# An antibody Fv against a THAP-type domain-containing protein

Target, a THAP-type domain-containing protein from the TACK group: MGKVEKGITCSVLGCQESADRSMSLAKAKMSQDLDFDNSKKRVYLCRNHYKDWKKSSKEDRENERMRWN

Starting Fv, with each chain numbered sequentially: VH: EVQLVESGGGLVKPGGSLKLSCAASGFTFSYYRMSWVRQTPEKRLEWVAMITAYKAKTYYPDSVKGRFTISRDNAKNTLYLQMSSLRSEDTAMYYCARNNQLIGMQYWGQGTLVTVSA VL: DIQMTQSPASQSASLGESVTITCLASQTINDDLAWYQQKPGKSPQLLIYAASNLFDGVPSRFSGSGSGTKFSFKISSLQAEDFVSYYCQQYFSIPYTFGGGTKLEIK

In silico complex, binder last:
């Protein structure tokens, strides 16, 4: 589970919200909309940006599954 | 098959304006980041604009910021570059490209030539 | 901005030889580096992404290595069609930037 310890700020550039979820940088970069501080291996997302990530990464996640067939 | 076809290049005087188009096919255009990349007569490649897929957020290098505007029409599967206040150093072949944060510029169009000359 | 310094600017070689092209990044780009081939009169074509991964359909004689700031691109057993231009590009951070290019010429 990608839960985040208190006090960690969302990794989306320009965001100052408290983070709610975490994922690897590689998984985060499947987003076609969100931009991150790429110097870190983990990306932390606030609730709103996690919802945005789910929408904007859907095609890349589905293409990855098809490639593994 | 992914295809990108640029158009709208031509000869323009310094200070002038020009709007480039890129027609996309063979993929769901609205799902992808798109970029414009130019190649100068000296063969240097320079990224000049990017637009994100869902929220259509735009990014530019300082060299064109304030003069170039990237936009997209997802209903028409078309990417645009509005260029204004053109300078001689903007002379280049302009390519559109589908880009991805994990891979870079996967697919490129054939380019459209912009010449800025008095 | 991240500067990409590509060397050499040109290189001569014979068929069947191997060549290595280098890109240096002015700061870490992890492995967010692509290599492109550009034939005369054509647009660039992706060969390698993430420093070392061959793009689909790219012959295995092309390879890439490196991470951080120093990256290498190698062509083993040069074929006639390989004597064209090559560019590296970082996609770690905006603005995305390219190396200056390497023109590979037959000896």
């Amino acid at each position: 589970m990608g839960k985040v310890e208190k006090g960690i700020t969302c990794s989306v550039l320009g965001c100052q919200e408290s983070a709610d979820r975490s994922m690897s940088l590689a998984k985060a970069k499947m987003s076609q909309d969100l931009d991150f501080d790429n110097s870190k291996k983990r990306v932390y997302l606030c609730r709103n940006h996690y919802k945005d990530w789910k929408k904007s990464s859907k095609e890349d996640r589905e293409n990855e599954r098809m490639r593994w067939n | 098959e992914v295809q990108l076809v640029e158009s709208g290049g031509g000869l323009v005087k310094p200070g002038g304006s020009l709007k480039l188009s890129c027609a996309a096919s063979g993929f769901t255009f609205s799902y992808y980041r798109m970029s414009w990349v130019r190649q100068t007569p000296e063969k240097r490649l320079e990224w000049v604009a990017m637009i994100t897929a869902y929220k259509a957020k735009t990014y530019y290098p300082d060299s064109v910021k304030g003069r170039f505007t990237i936009s997209r029409d997802n209903a028409k599967n078309t990417l645009y570059l509005q260029m204004s206040s053109l300078r001689s150093e903007d002379t280049a072949m302009y390519y559109c490209a589908r880009n991805n944060q994990l891979i870079g510029m996967q697919y490129w169009g054939q380019g459209t030539l912009v010449t800025v000359s008095a | 901005d991240i500067q990409m310094t590509q060397s050499p600017a040109s290189q001569s070689a014979s068929l069947g030889e191997s060549v290595t092209i280098t890109c240096l990044a002015s700061q870490t780009i992890n492995d967010d580096l692509a290599w492109y081939q550009q034939k005369p009169g054509k647009s660039p074509q992706l060969l390698i992404y993430a420093a070392s991964n061959l793009f689909d359909g790219v012959p295995s004689r092309f390879s890439g290595s490196g991470s951080g700031t120093k990256f290498s691109f190698k062509i083993s057993s040069l074929q006639a069609e390989d004597f064209v231009s090559y560019y590296c590009q970082q996609y770690f951070s905006i603005p995305y930037t390219f190396g200056g290019g390497t023109k590979l010429e037959i000896k």

All structures and binding effects here are computed, and would take experiments to confirm.

## CDR-L3 and CDR-H1

Q: Claim: light F92M makes a better binder than the starting template. Agree or disagree?

A: Disagree; predicted binding is about equal. Both residues rest against target N38 and hydrogen-bond to it through their backbone, so flexible methionine seems able to stand in for the ring. Light F92 stays.

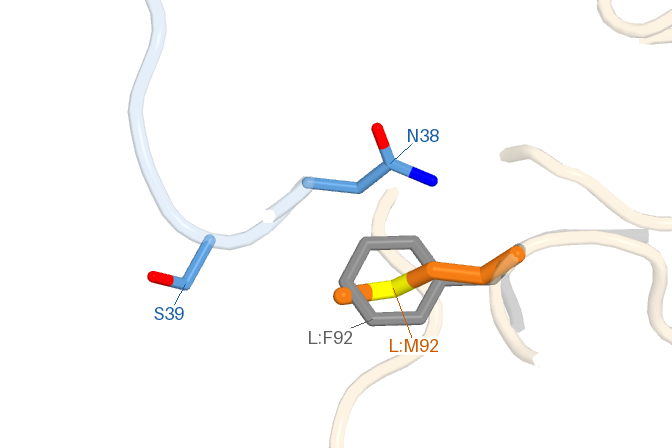
Light F92M near target N38 and S39, with the old side chain gray, the new one orange and target residues blue. The close-ups each come from a single predicted structure, whose polar contacts are dashed; the text follows the consensus of the predictions, so the two can differ.

Q: Is heavy Y31N worth making?

A: Probably, yes; a gain in binding is predicted. The tyrosine only leans on target E59, whereas asparagine hydrogen-bonds to it. A small amide donor plausibly suits that carboxylate better than a ring does. The edit joins the template.

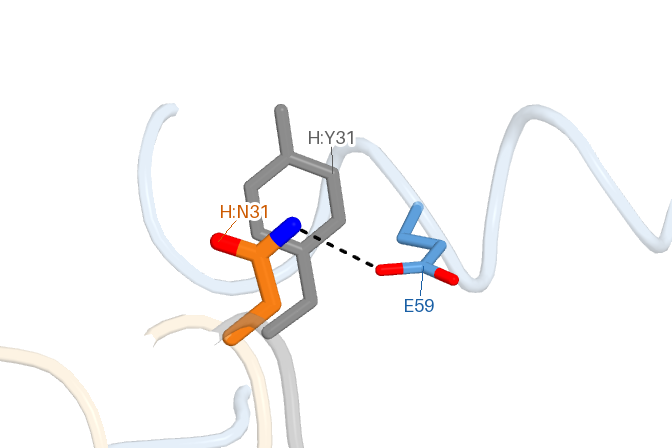
Heavy Y31N beside target E59.

Q: Do heavy R33Q and heavy K57L together raise, lower or preserve binding?

A: They lower predicted binding sharply, and the complex can no longer be modelled reliably. In the template, heavy R33 forms a salt bridge with target D35 and hydrogen-bonds to the backbone of target Q32 and L34. Heavy K57 has no stable contact. Losing arginine's charge and reach is the likelier cause, though the pair cannot prove it.

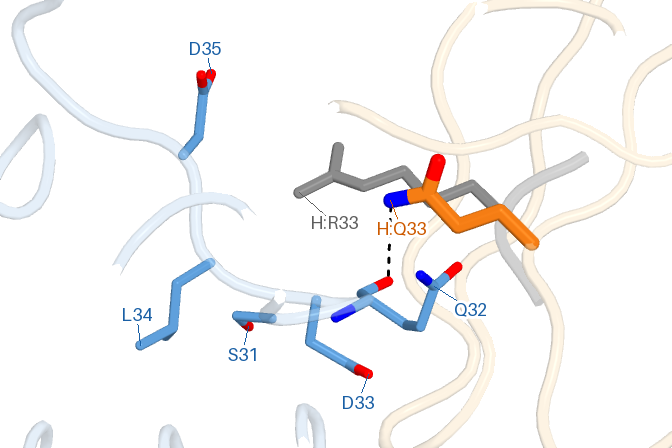
Heavy R33Q beside target residues S31 to D35.

Q: What does light F92L do to binding?

A: It weakens predicted binding. Leucine keeps both the backbone hydrogen bond and the packing with target N38, so local contacts don't explain the drop. Farther off, heavy R33 loses its bond to the target Q32 backbone, which may reflect a small shift in the complex.

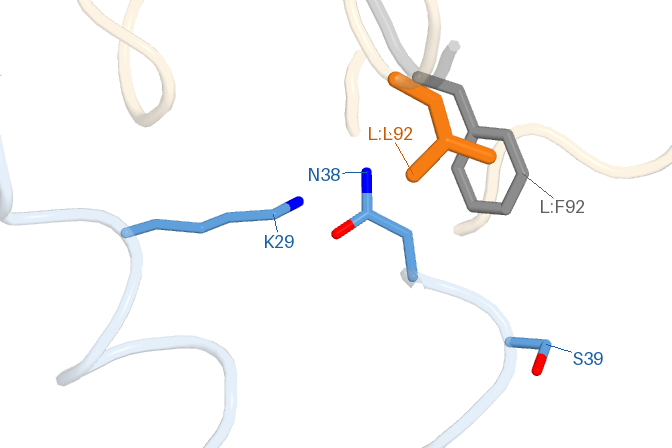
Light F92L with target K29, N38 and S39.

## Around target K29

Q: Briefly: light D32L and binding?

A: The edit is predicted to impair it. Aspartate forms a salt bridge with target K29, while leucine lies against target N38 instead. That greasy contact appears to be poor compensation for a charge pair.

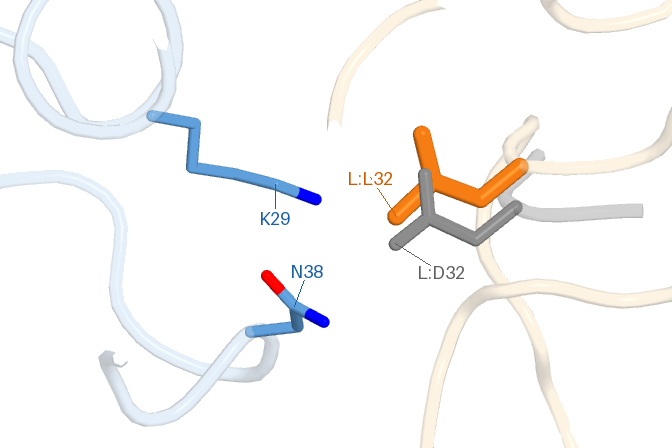
Light D32L with target K29 and N38.

Q: Claim: heavy L102W outdoes the template. Agree or disagree?

A: Disagree; it is predicted to bind worse. Leucine nestles against target K29 and M30. Tryptophan gives up both to touch and hydrogen-bond with target D60. The original packing, which suits a compact nonpolar side chain, seems worth more than the new bond.

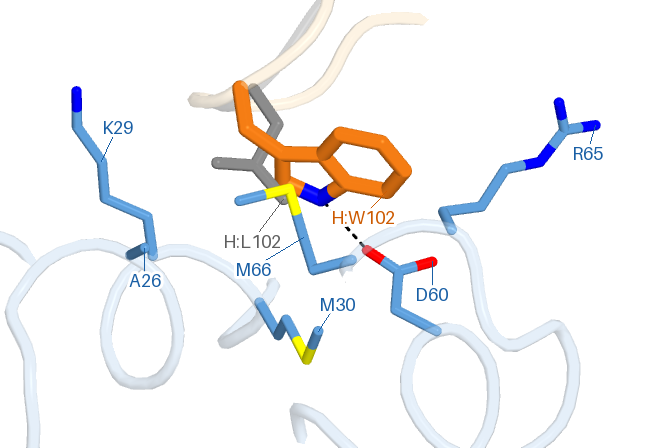
Heavy L102W among target A26, K29, M30 and D60.

## Heavy loops and the tip of CDR-L3

Q: How about heavy K55S with light F92L?

A: Probably not worthwhile; binding is predicted to fall. Serine keeps the backbone hydrogen bond to target D33, but loses lysine's packing there and its salt bridge with target D52. Light L92 still meets target N38, while heavy L102 slips off target M30. Light F92L is already unfavorable alone, so the salt bridge's share is unclear.

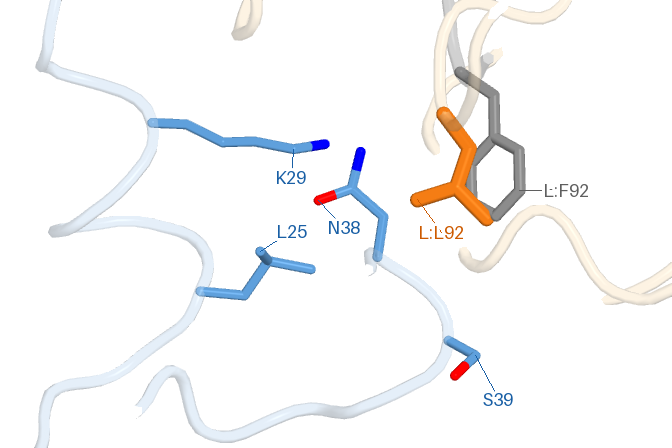
Light F92L near target K29, N38 and S39.

Q: Do heavy Y32G and light F92V together raise, lower or preserve binding?

A: They roughly preserve it in the prediction, and the template is unchanged. Glycine gives up tyrosine's packing and hydrogen bond with target E59, and only grazes target Q32. Valine keeps the contacts with target N38. Meanwhile heavy N100 and Q101 gain hydrogen bonds to target Q32, perhaps offsetting the loss.

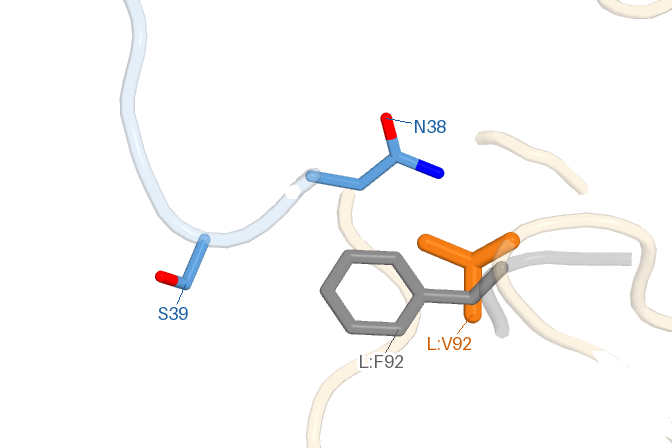
Light F92V beside target N38 and S39.

## CDR-H3 and the target loop

Q: What does heavy Q101Y do to binding?

A: It greatly weakens predicted binding, leaving no dependable binding geometry. Glutamine lies along target K29 and hydrogen-bonds to the backbone of target S31 and L34. A bulky, rigid ring probably cannot fit there or reproduce the amide's bonds.

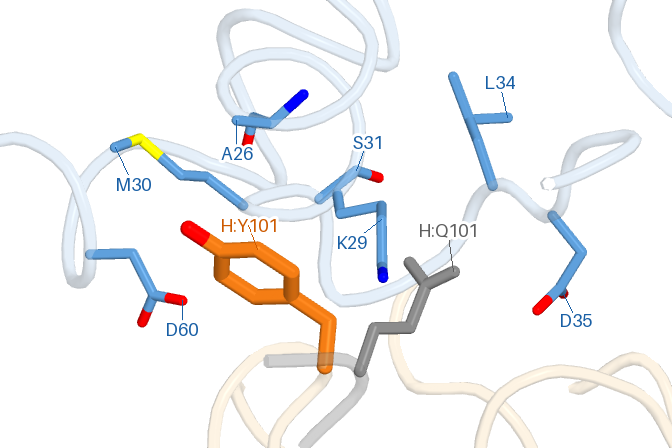
Heavy Q101Y laid onto the earlier design's pose, near target K29, S31 and L34.

Q: Briefly: heavy Y54E plus heavy Q101W, and binding?

A: They impair it severely in the model, and again the placement is uncertain. Heavy Y54 contacts target D33 and K55, so glutamate would bring a negative charge near an aspartate. Tryptophan removes the same amide as in the previous round. Either edit could contribute.

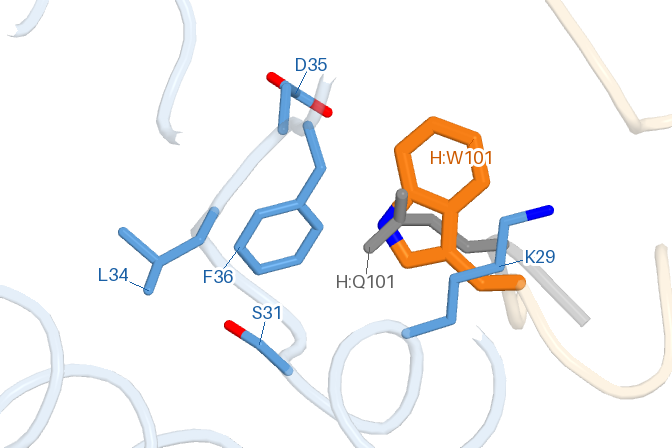
Heavy Q101W with target K29, S31, L34, D35 and F36.

Q: Claim: heavy N100H improves on the template. Agree or disagree?

A: Agree, it is predicted to bind better. Asparagine hydrogen-bonds only to target D60. Histidine bonds to both target D60 and Q32 and packs against each, suggesting that its polar ring spans the gap well. Heavy Q101 also gains a backbone bond to target Q32, although heavy R33 and T52 each lose a hydrogen bond. Heavy H100 enters the template.

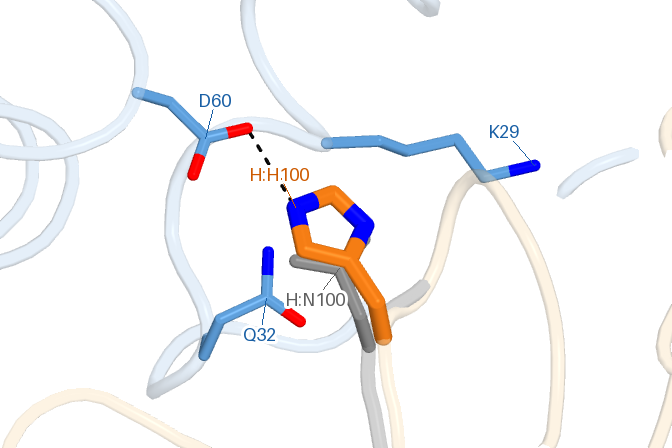
Heavy N100H with target K29, Q32 and D60.

## Facing the target's acidic residues

Q: Is heavy N31Y with heavy K55G worth it?

A: Probably not; a drop in binding is predicted. Tyrosine trades the hydrogen bond with target E59 for packing, undoing the earlier edit. Glycine loses the salt bridge with target D52 and hardly reaches target D33. Both losses plausibly matter, but this round doesn't separate them.

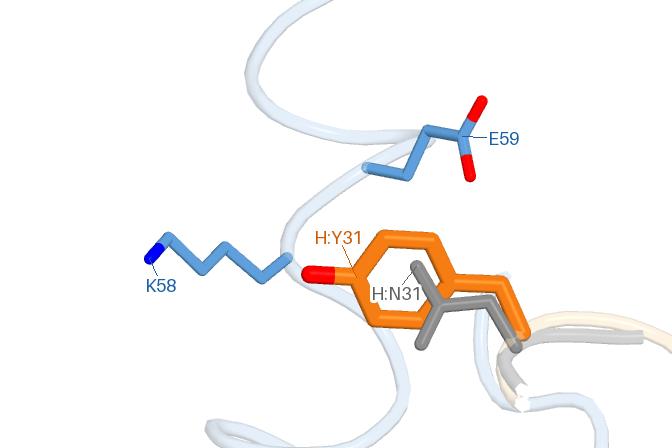
Heavy N31Y near target K58 and E59.

Q: Do heavy Y54S and heavy Y59H together raise, lower or preserve binding?

A: They raise predicted binding. Heavy S54 keeps the backbone hydrogen bond to target D33 and swaps ring packing for a side-chain bond to it. Heavy H59 still hydrogen-bonds to target D35, without tyrosine's packing, and heavy Y32 loses its bond to target E59. Smaller polar groups may suit these aspartates, though neither edit can be credited alone. Both go into the template.

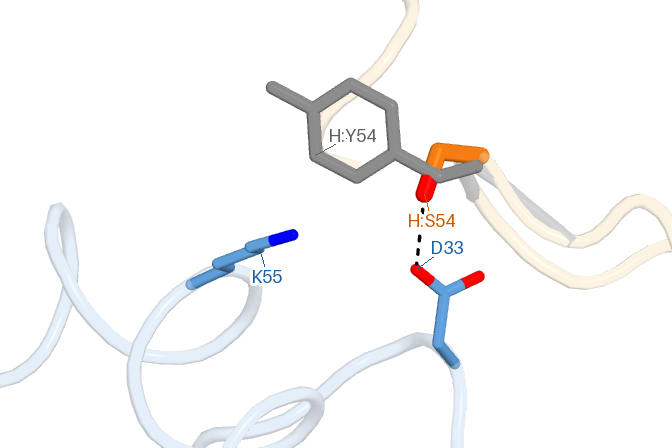
Heavy Y54S beside target D33 and K55.

## Along the target loop from Q32 to S39

Q: What does light F92V do to binding on its own?

A: It weakens predicted binding. In this template phenylalanine covers target N38 and S39, whereas valine keeps only the backbone hydrogen bond to target N38. It is probably too short to pack here. Its neutral result alongside heavy Y32G came on an earlier template, where it still touched target N38.

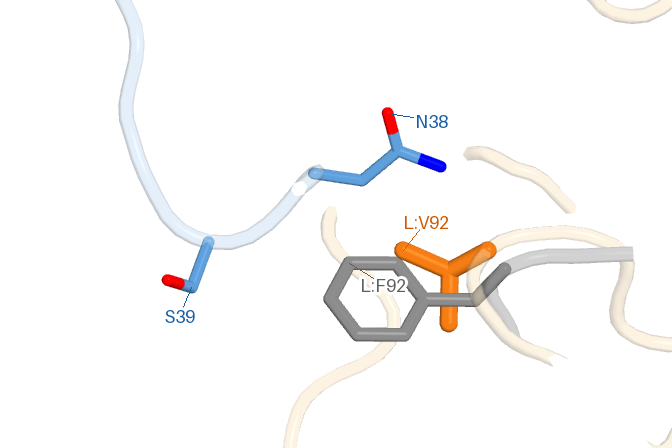
Light F92V with target N38 and S39.

Q: Briefly: heavy H100N and binding?

A: The reversal is predicted to impair it. Asparagine keeps the hydrogen bond to target D60, but loses the one to target Q32 and the packing on both. Heavy Y32, T52 and Q101 pick up hydrogen bonds, apparently too little to replace histidine's bridge.

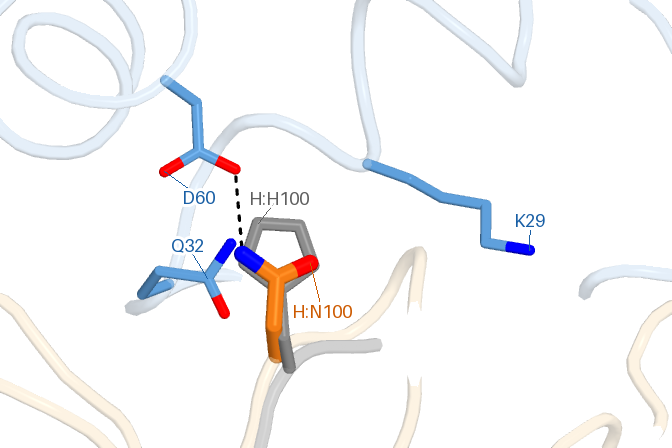
Heavy H100N with target K29, Q32 and D60.

Q: Claim: heavy R33Y with light D32N beats the template. Agree or disagree?

A: Disagree; predicted binding is far worse. Tyrosine touches target Q32 and hydrogen-bonds to target D35, but lacks arginine's charge and its bonds to the target backbone. Light N32 merely brushes target K29 and N38. Salt bridges vanish on both chains, which likely explains much of the fall.

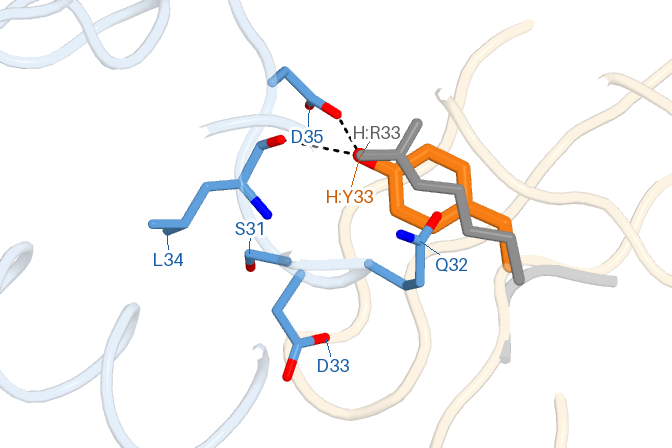
Heavy R33Y beside target residues S31 to D35.

## The whole interface

The best design carries heavy Y31N, Y54S, Y59H and N100H, with the light chain unchanged. It is predicted to bind far better than the start, with a confidently modelled interface.

Final sequence: VH: EVQLVESGGGLVKPGGSLKLSCAASGFTFSNYRMSWVRQTPEKRLEWVAMITASKAKTHYPDSVKGRFTISRDNAKNTLYLQMSSLRSEDTAMYYCARNHQLIGMQYWGQGTLVTVSA VL: DIQMTQSPASQSASLGESVTITCLASQTINDDLAWYQQKPGKSPQLLIYAASNLFDGVPSRFSGSGSGTKFSFKISSLQAEDFVSYYCQQYFSIPYTFGGGTKLEIK

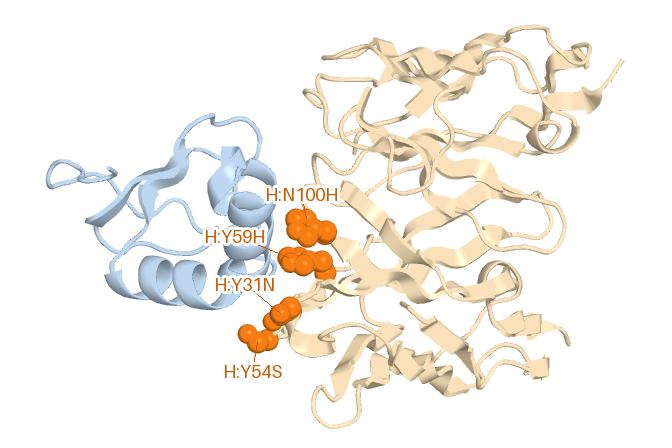
The final complex, with the target pale blue, the binder pale orange and the side chains that differ from the start as orange spheres.

The predictions favor a binder that reads the target's S31 to D35 loop with polar side chains. Heavy Q101 offers an amide to its backbone, and heavy R33 binds that backbone while pairing with target D35. Light D32 and heavy K55 supply opposite charges for target K29 and D52. The evidence for heavy R33 and K55 comes only from paired edits.

Around the other acidic residues, the models prefer modestly sized hydrogen-bonding groups: heavy N31 at target E59, heavy H100 between target Q32 and D60, and heavy S54 and H59, tested together, at target D33 and D35. Nonpolar packing suits heavy L102, near target A26 and K29, and light F92, over target N38 and S39, where methionine also does about as well on the starting design.

The predictions argue against removing the salt bridges, putting aromatic rings at heavy 101 or tryptophan at heavy 102, and placing leucine or valine at light 92 as single edits.